The target was a CdiI immunity protein domain-containing protein from Micromonosporaceae.

Target sequence: MDLSRLPESMRRNIEERFARPPMETVSRFLGAHFNDAESFEEARSDLERLAQTNIRVHQEALRALEIVIADPPAEPNAIARLVAWDANWGLDDESDAAALGFLREVARMLSAVIEQAPPGAQRWRWE

Starting antibody Fv, numbered sequentially along each chain: VH: QITLKESGPTLVKPTQTLTLTCTFSGFSLTTKGIRMSWIRQPPGKALEWLASIGGSRNNVYNPSLKSRLTVTKDTSKNQVVLTMTNMDPVDTATYYCARNEKPLLEYWGQGTLVTVSS VL: DIQMTQSPSSLSTSVGDRVTITCRASQDINKYLAWYQQKPGKAPKLLIYDASKLQSGVASRFSGSGSGTDFTFTISSLQPEDVATYFCQQNLLFPQTFGQGTKLEIK

Modelled complex:
Amino acid sequence: MDLSRLPESMRRNIEERFARPPMETVSRFLGAHFNDAESFEEARSDLERLAQTNIRVHQEALRALEIVIADPPAEPNAIARLVAWDANWGLDDESDAAALGFLREVARMLSAVIEQAPPGAQRWRWE
Amino acid sequence: QITLKESGPTLVKPTQTLTLTCTFSGFSLTTKGIRMSWIRQPPGKALEWLASIGGSRNNVYNPSLKSRLTVTKDTSKNQVVLTMTNMDPVDTATYYCARNEKPLLEYWGQGTLVTVSS
Amino acid sequence: DIQMTQSPSSLSTSVGDRVTITCRASQDINKYLAWYQQKPGKAPKLLIYDASKLQSGVASRFSGSGSGTDFTFTISSLQPEDVATYFCQQNLLFPQTFGQGTKLEIK
């Protein structure tokens, strides 16, 4: 994407979002879409509804999730806290391993939602 | 202004089920990052977290008590309800509701003493 | 579960004295520790979060320090209104757990 052709305010917004640490992006995404969802299926349904017109949030979240899953923070329990507090999600096992499992499930769901999105949905074209 | 108040019985017989209601004002459980927690304090002993409930249906319970606890909400009445089954004299405590904001317990109710005795 | 051990269990000292209370966690909790004050017949009041950050509206004579497993709470100059029980709490993971408390009295 050529950012120089956008209005200054839009360009600044885009640059700020891409400069965010992956953990912060995941945190914001979980807070927006999982924190007060009644179930995983409700969160998926809401994200599918959004994907009818725009998948940029989905793409940003998936990219950040992939980075975090591949290289988790060294701080003990960082992922467990992210799931417990930012996603507001109770797991039977409160370990980082179980919490990473939840993040992988979210990533798999996002990948499917992106793949099924209409061709006209707004999206980032990376690579 | 944020307020929380616990209500329910002060005396319960062994084996009975305790039901406590927390009535709150000044905020909504649908606010992101907010949970209501139930905490108890036996006389002269440490506080013990029991359960939390937020906007999601994924309530979190203390594993040592999970089989005995249920927390529900009524958003139209600004209420959260704790149910604890099979009460025993060791469950005698002051029961508090508190507002949990990532993960700080900034606002507490006054507490209600529940005595479990024959 | 993460166990929190406080010491001392009680302390009697004079107005104006420096008060120190310690809290030890059974595992590394980084900075995720809070201190509460509880006066008789009242609910706990949050004083310090993230080990060392003073909650809004709390007097500057209260402070906290530490990270990992060993934490310290300090009152720089004890005042009469500081008579209370003080608790630490870890908030790294559920179940959130509390220290057994330190009862502070004035001689």

All structures and binding changes were computed predictions rather than measurements.

The first round introduced light-chain Pro95Arg into CDR-L3, where the proline's contacts were unknown because the starting antibody could not be placed reliably. The predicted effect on binding was strongly favorable, and the variant became the current lead. Arginine formed a salt bridge with target Glu94 and a hydrogen bond to the target Asp92 backbone, probably anchoring the binder on this acidic loop.

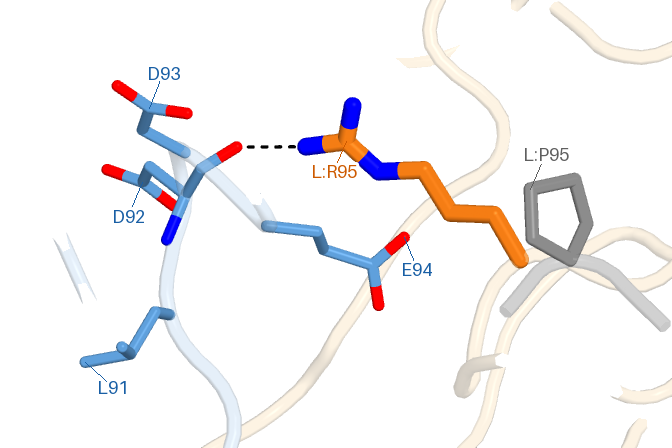
Light-chain Pro95Arg, with the old side chain gray, the new one orange and target Leu91 to Glu94 blue. These views use one predicted model apiece and draw its polar contacts as dashes; the discussion ignores those that don't recur across predictions.

Heavy-chain Pro103Leu + light-chain Leu92Phe replaced a proline resting on target Trp85 and a leucine touching target Asn77, Arg81 and Trp85. In short, the prediction was much worse. Both replacements still made contact, but light-chain residues 92 and 94 lost interactions with target Trp85, and light-chain Leu93 left the target helix, suggesting that added bulk displaced CDR-L3.

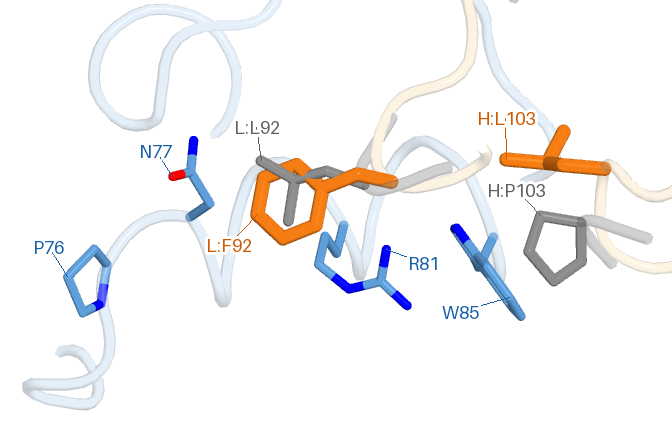
Heavy-chain Pro103Leu + light-chain Leu92Phe beside target Asn77, Arg81 and Trp85.

Light-chain Leu93Arg altered a side chain lying against target Ala80, Arg81 and Glu94. This binder was expected to grip far more loosely than the current lead. Of those partners only Glu94 remained, perhaps because a positive charge suited neither the nonpolar alanine nor the neighboring arginine.

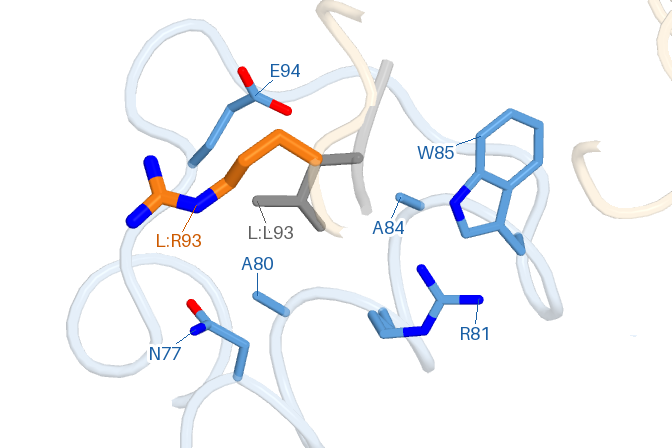
Light-chain Leu93Arg beside target Ala80, Arg81 and Glu94.

Light-chain Leu93Asn + Phe94Leu changed that leucine again, along with a phenylalanine spanning target Ala84, Trp85 and Asn88 to Gly90. Predicted affinity sank below that of the current lead. Asparagine kept only target Glu94, while the new leucine's packing narrowed to target Ala84 and Trp85. Reduced nonpolar contact was a plausible cause, although neither mutation was isolated.

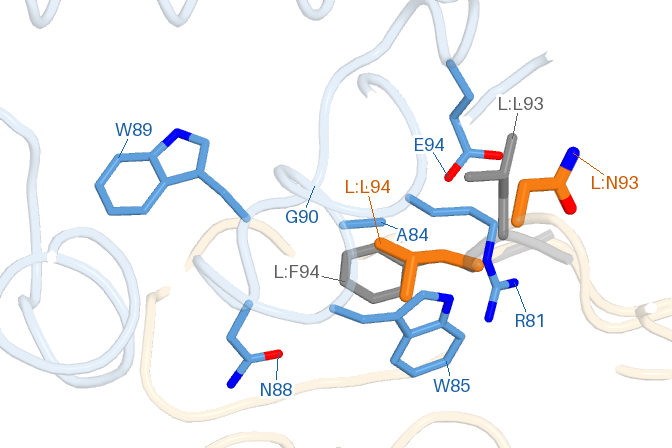
Light-chain Leu93Asn + Phe94Leu near target Arg81, Ala84, Trp85 and Glu94.

In heavy-chain Arg57Tyr + Pro103Arg, the original CDR-H2 arginine had grazed target Glu38 and the CDR-H3 proline had rested on target Trp85. Against the current lead, the pair was predicted to leave binding essentially unchanged. Both contacts persisted, which may explain the tolerance, although the new arginine approached the like charge of target Arg81.

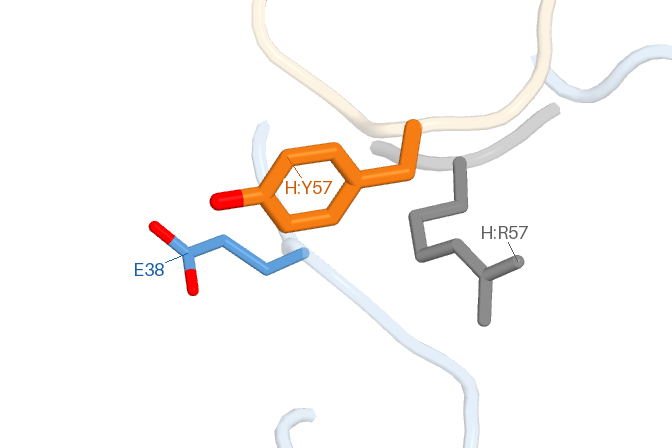
Heavy-chain Arg57Tyr beside target Glu38.

Heavy-chain Asn58Ser + light-chain Phe94Met replaced an asparagine contacting target Asn88 and Trp89, together with the broadly packed phenylalanine. If tested, the variant was expected to come out ahead, and it became the current lead. Methionine preserved the ring's contacts, serine hydrogen-bonded to the target Gly90 backbone, and heavy-chain Arg57 gained a salt bridge with target Glu38. CDR-H2 may have settled more closely, but either mutation could have been responsible.

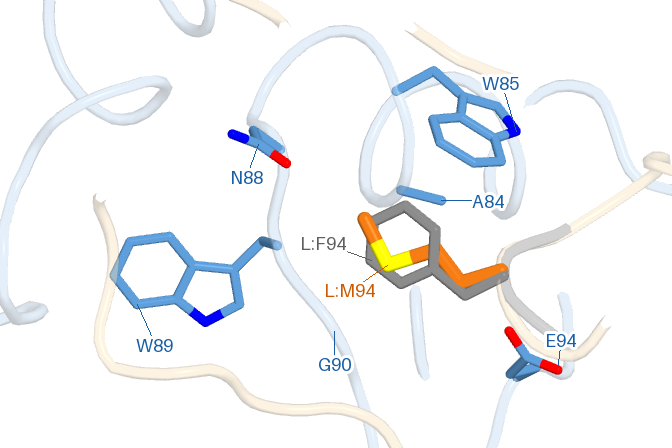
Light-chain Phe94Met among target Ala84, Trp85 and Asn88 to Gly90.

Heavy-chain Arg57Ser + light-chain Met94Pro changed that bridging arginine and the methionine, whose backbone bonded to target Glu94. The computed effect on binding was unfavorable. Serine lost the salt bridge but still hydrogen-bonded to target Glu38, and proline touched only target Ala84 and Trp85. Proline has no amide hydrogen, and the disappearance of the backbone bond probably contributed.

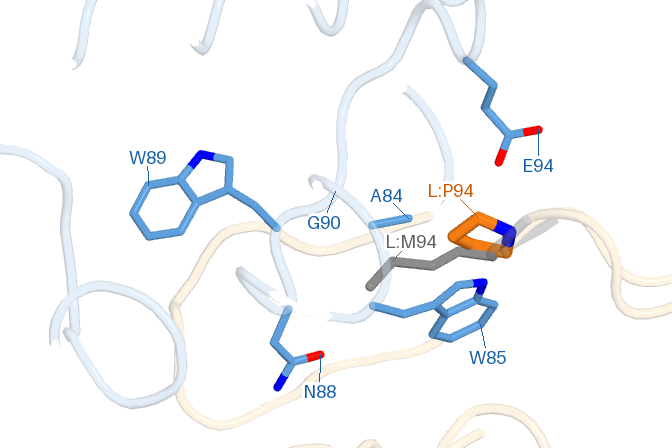
Light-chain Met94Pro near target Ala84, Trp85 and Glu94.

Heavy-chain Arg35Asp + light-chain Gln96Met replaced a CDR-H1 arginine hydrogen-bonded to target Asn88 and a glutamine that brushed target Trp85. In a word, the prediction was worse. Aspartate scarcely reached target Asn88, methionine found no stable partner, and CDR-H2 lost its salt bridge and its bond to target Gly90. Losing the arginine's reach seemed the likelier cause, though the pairing left this uncertain.

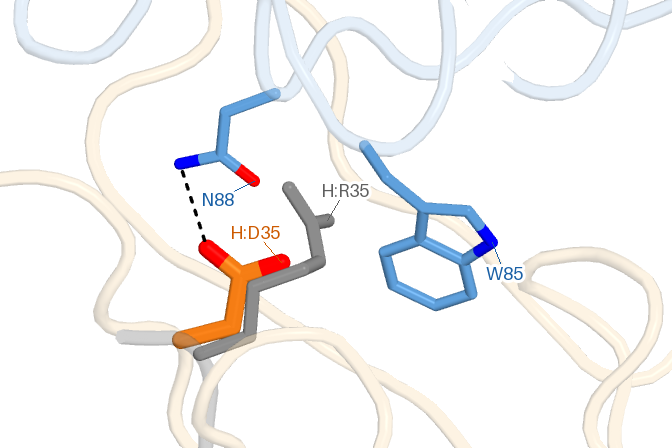
Heavy-chain Arg35Asp beside target Trp85 and Asn88.

Heavy-chain Ser56Tyr + Pro103Asn altered a serine contacting target Asn88 and Trp89 and the proline on target Trp85. The modelled grip was about as tight as the current lead's. Tyrosine lay against target Asp36, and asparagine retained the tryptophan contact. Heavy-chain Arg57 traded its salt bridge for hydrogen bonds to the target backbone, so gains and losses may have cancelled.

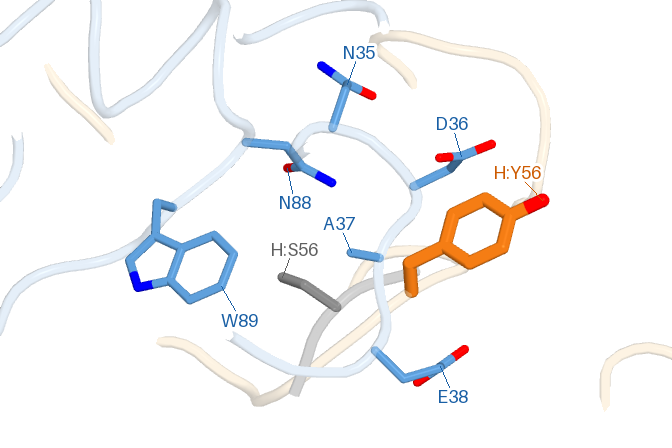
Heavy-chain Ser56Tyr near target Asp36, Asn88 and Trp89.

Heavy-chain Arg57Phe + light-chain Arg95Phe replaced the arginines paired with target Glu38 and Glu94, respectively. Predicted affinity stayed roughly level with the current lead. Both salt bridges vanished while backbone hydrogen bonds to both glutamates survived, suggesting that the charges were dispensable in this established interface.

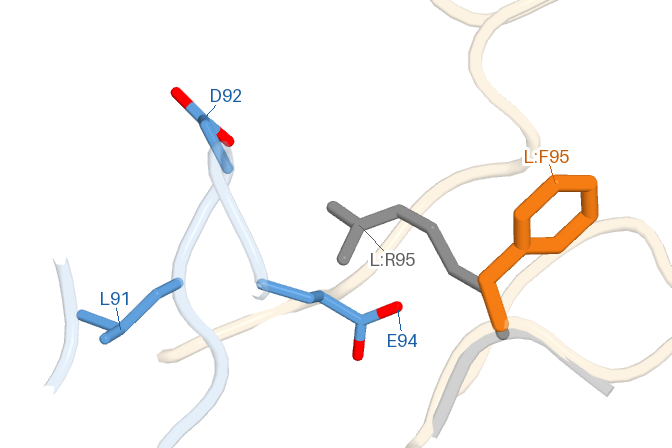
Light-chain Arg95Phe beside target Leu91, Asp92 and Glu94.

Heavy-chain Arg57Ser + light-chain Met94Leu revisited the arginine at target Glu38 and the methionine spanning the target helix and adjoining loop. The pair was predicted to make a better binder, which became the current lead. Serine kept the backbone bond to target Glu38, while leucine covered target Ala84 and Trp85 and kept the backbone bond to target Glu94. Only leucine distinguished this variant from the earlier proline version, supporting a role for the latter bond. The contacts did not explain the gain over the previous lead.

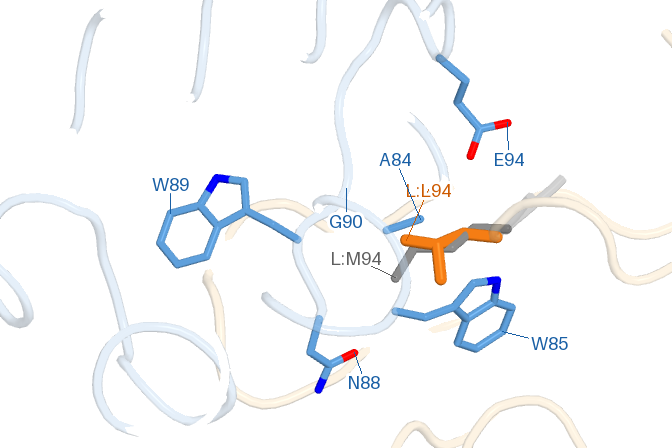
Light-chain Met94Leu near target Ala84, Trp85 and Glu94.

Heavy-chain Thr30Ser + Pro103Asp changed a threonine skimming target Asp36 and the proline on target Trp85. In a test, this variant would have been expected to fall behind the current lead. Both contacts remained and aspartate gained a salt bridge with target Arg81, but heavy-chain Ile34 lost its backbone bond to target Asn88, possibly reflecting a shifted fit.

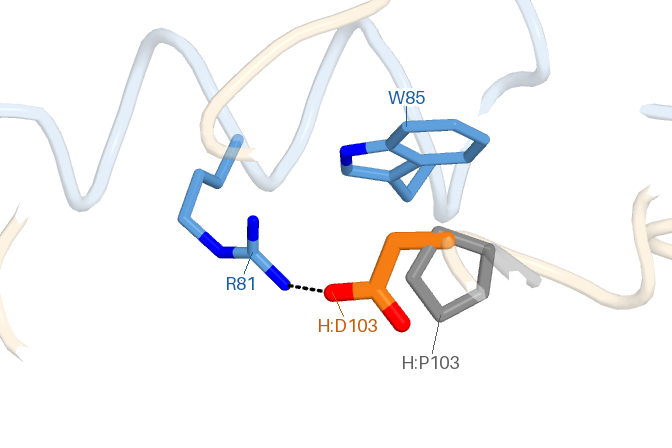
Heavy-chain Pro103Asp beside target Arg81 and Trp85.

Heavy-chain Lys102Gly + Pro103Asp replaced two neighbors on target Trp85, of which the lysine also paired with target Asp86. The computed effect on binding was negligible. Glycine made little contact, while aspartate paired with target Arg81. One salt bridge may have replaced the other, with glycine's flexibility perhaps accommodating the change.

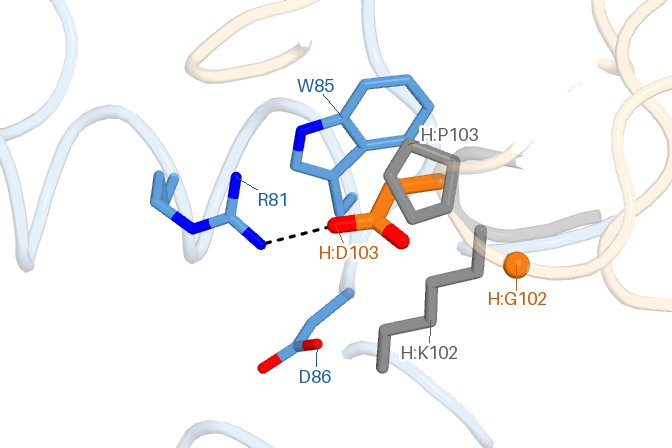
Heavy-chain Lys102Gly + Pro103Asp near target Arg81, Trp85 and Asp86.

Heavy-chain Ser56Ala + light-chain Lys53Ser altered a serine that touched target Trp89 and bonded backbone to backbone with target Ala37, and a CDR-L2 lysine without a lasting partner. In a word, the prediction was neutral. Alanine kept both interactions and the new serine remained unengaged, implying that neither the hydroxyl nor the charge was needed here.

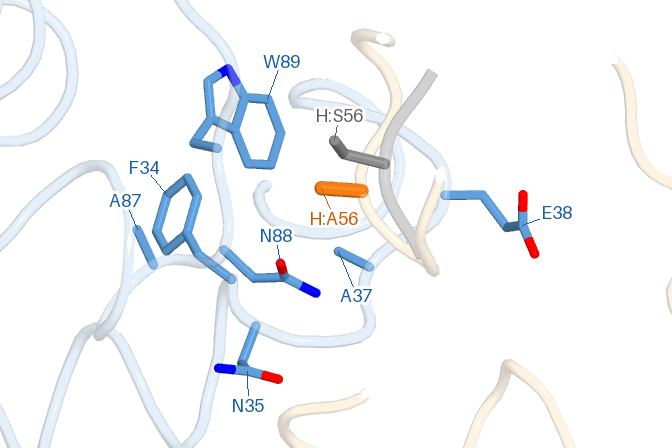
Heavy-chain Ser56Ala beside target Ala37 and Trp89.

The next round made heavy-chain Pro103Asp alone, again replacing the proline on target Trp85. The binder was predicted to grip more loosely than the current lead. The salt bridge to target Arg81 formed, but heavy-chain Val60 left target Gly90, and light-chain Arg95 moved its hydrogen bond from target Leu91 to Asp92. The new charge pair apparently did not repay these rearrangements.

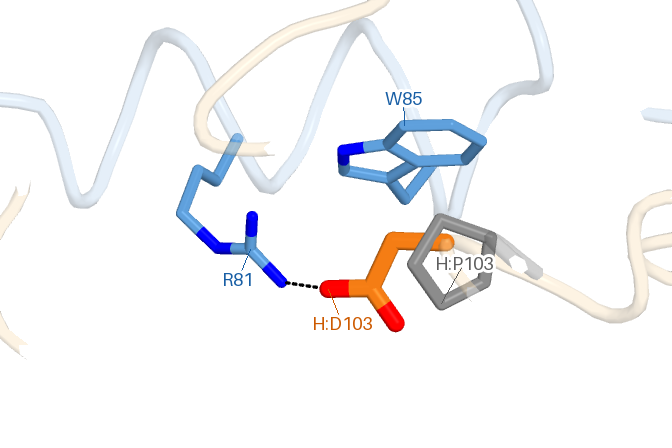
Heavy-chain Pro103Asp with target Arg81 and Trp85.

Heavy-chain Ser56Ala + Pro103Asp combined mutations at the serine beside target Ala37 and Trp89 and the proline on target Trp85. Predicted affinity sank far below that of the current lead. Alanine touched target Asp36 and Ala37 without the backbone bond, aspartate formed no salt bridge and only grazed the tryptophan, and CDR-H1 lost backbone bonds to target Asn35 and Asn88. The previously tolerated alanine seemed to leave the interface less able to accommodate aspartate.

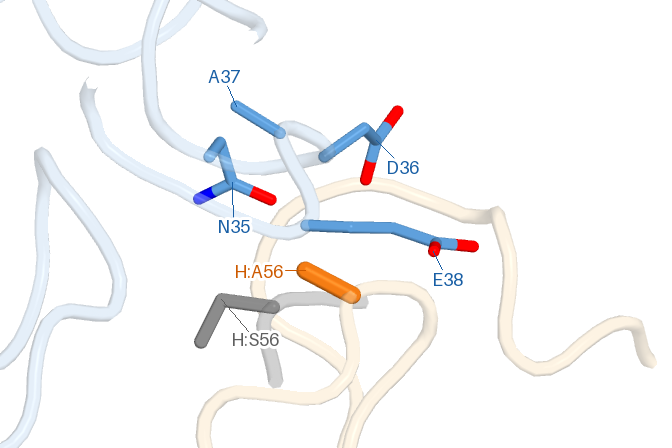
Heavy-chain Ser56Ala near target Asn35 to Glu38, with the old binder laid onto the new pose.

The best design came from the eleventh round and carried heavy-chain Arg57Ser + Asn58Ser and light-chain Phe94Leu + Pro95Arg. It had a confidently modelled interface and was predicted to bind far better than the starting antibody.

Final sequence: VH: QITLKESGPTLVKPTQTLTLTCTFSGFSLTTKGIRMSWIRQPPGKALEWLASIGGSSSNVYNPSLKSRLTVTKDTSKNQVVLTMTNMDPVDTATYYCARNEKPLLEYWGQGTLVTVSS VL: DIQMTQSPSSLSTSVGDRVTITCRASQDINKYLAWYQQKPGKAPKLLIYDASKLQSGVASRFSGSGSGTDFTFTISSLQPEDVATYFCQQNLLLRQTFGQGTKLEIK

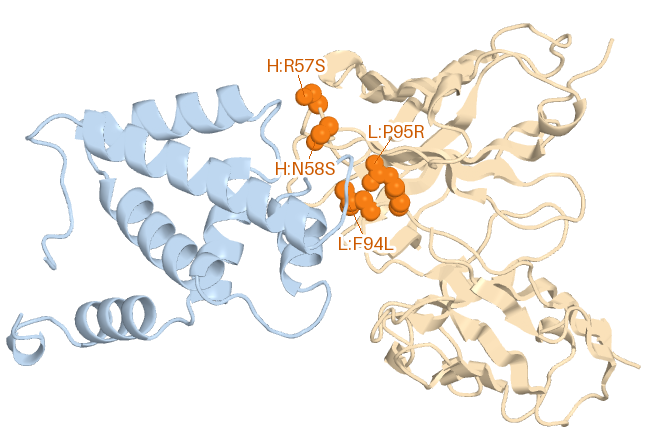
The final complex, with the target pale blue, the binder pale orange and side chains differing from the start as orange spheres.

Overall, the predictions favored leucines at light-chain positions 92 to 94, covering target Asn77 and the helical face of Ala80, Arg81, Ala84 and Trp85, with a backbone hydrogen bond to target Glu94. At light-chain position 95 they strongly preferred arginine to proline, although phenylalanine was later tolerated in a paired change. In the heavy chain, they favored a long hydrogen-bond donor at position 35 for target Asn88, small residues at 56 to 58 bonding to the target backbone, and Lys102 and Pro103 against target Trp85, though these two accepted some substitutions.

The predictions disfavored arginine at light-chain position 93, proline at light-chain 94, and aspartate at heavy-chain 103 unless glycine preceded it. Paired mutations also cast doubt on light-chain Phe92 and Asn93 and on heavy-chain Asp35 and Leu103. Preserving nonpolar packing and backbone hydrogen bonds generally appeared more dependable than adding salt bridges.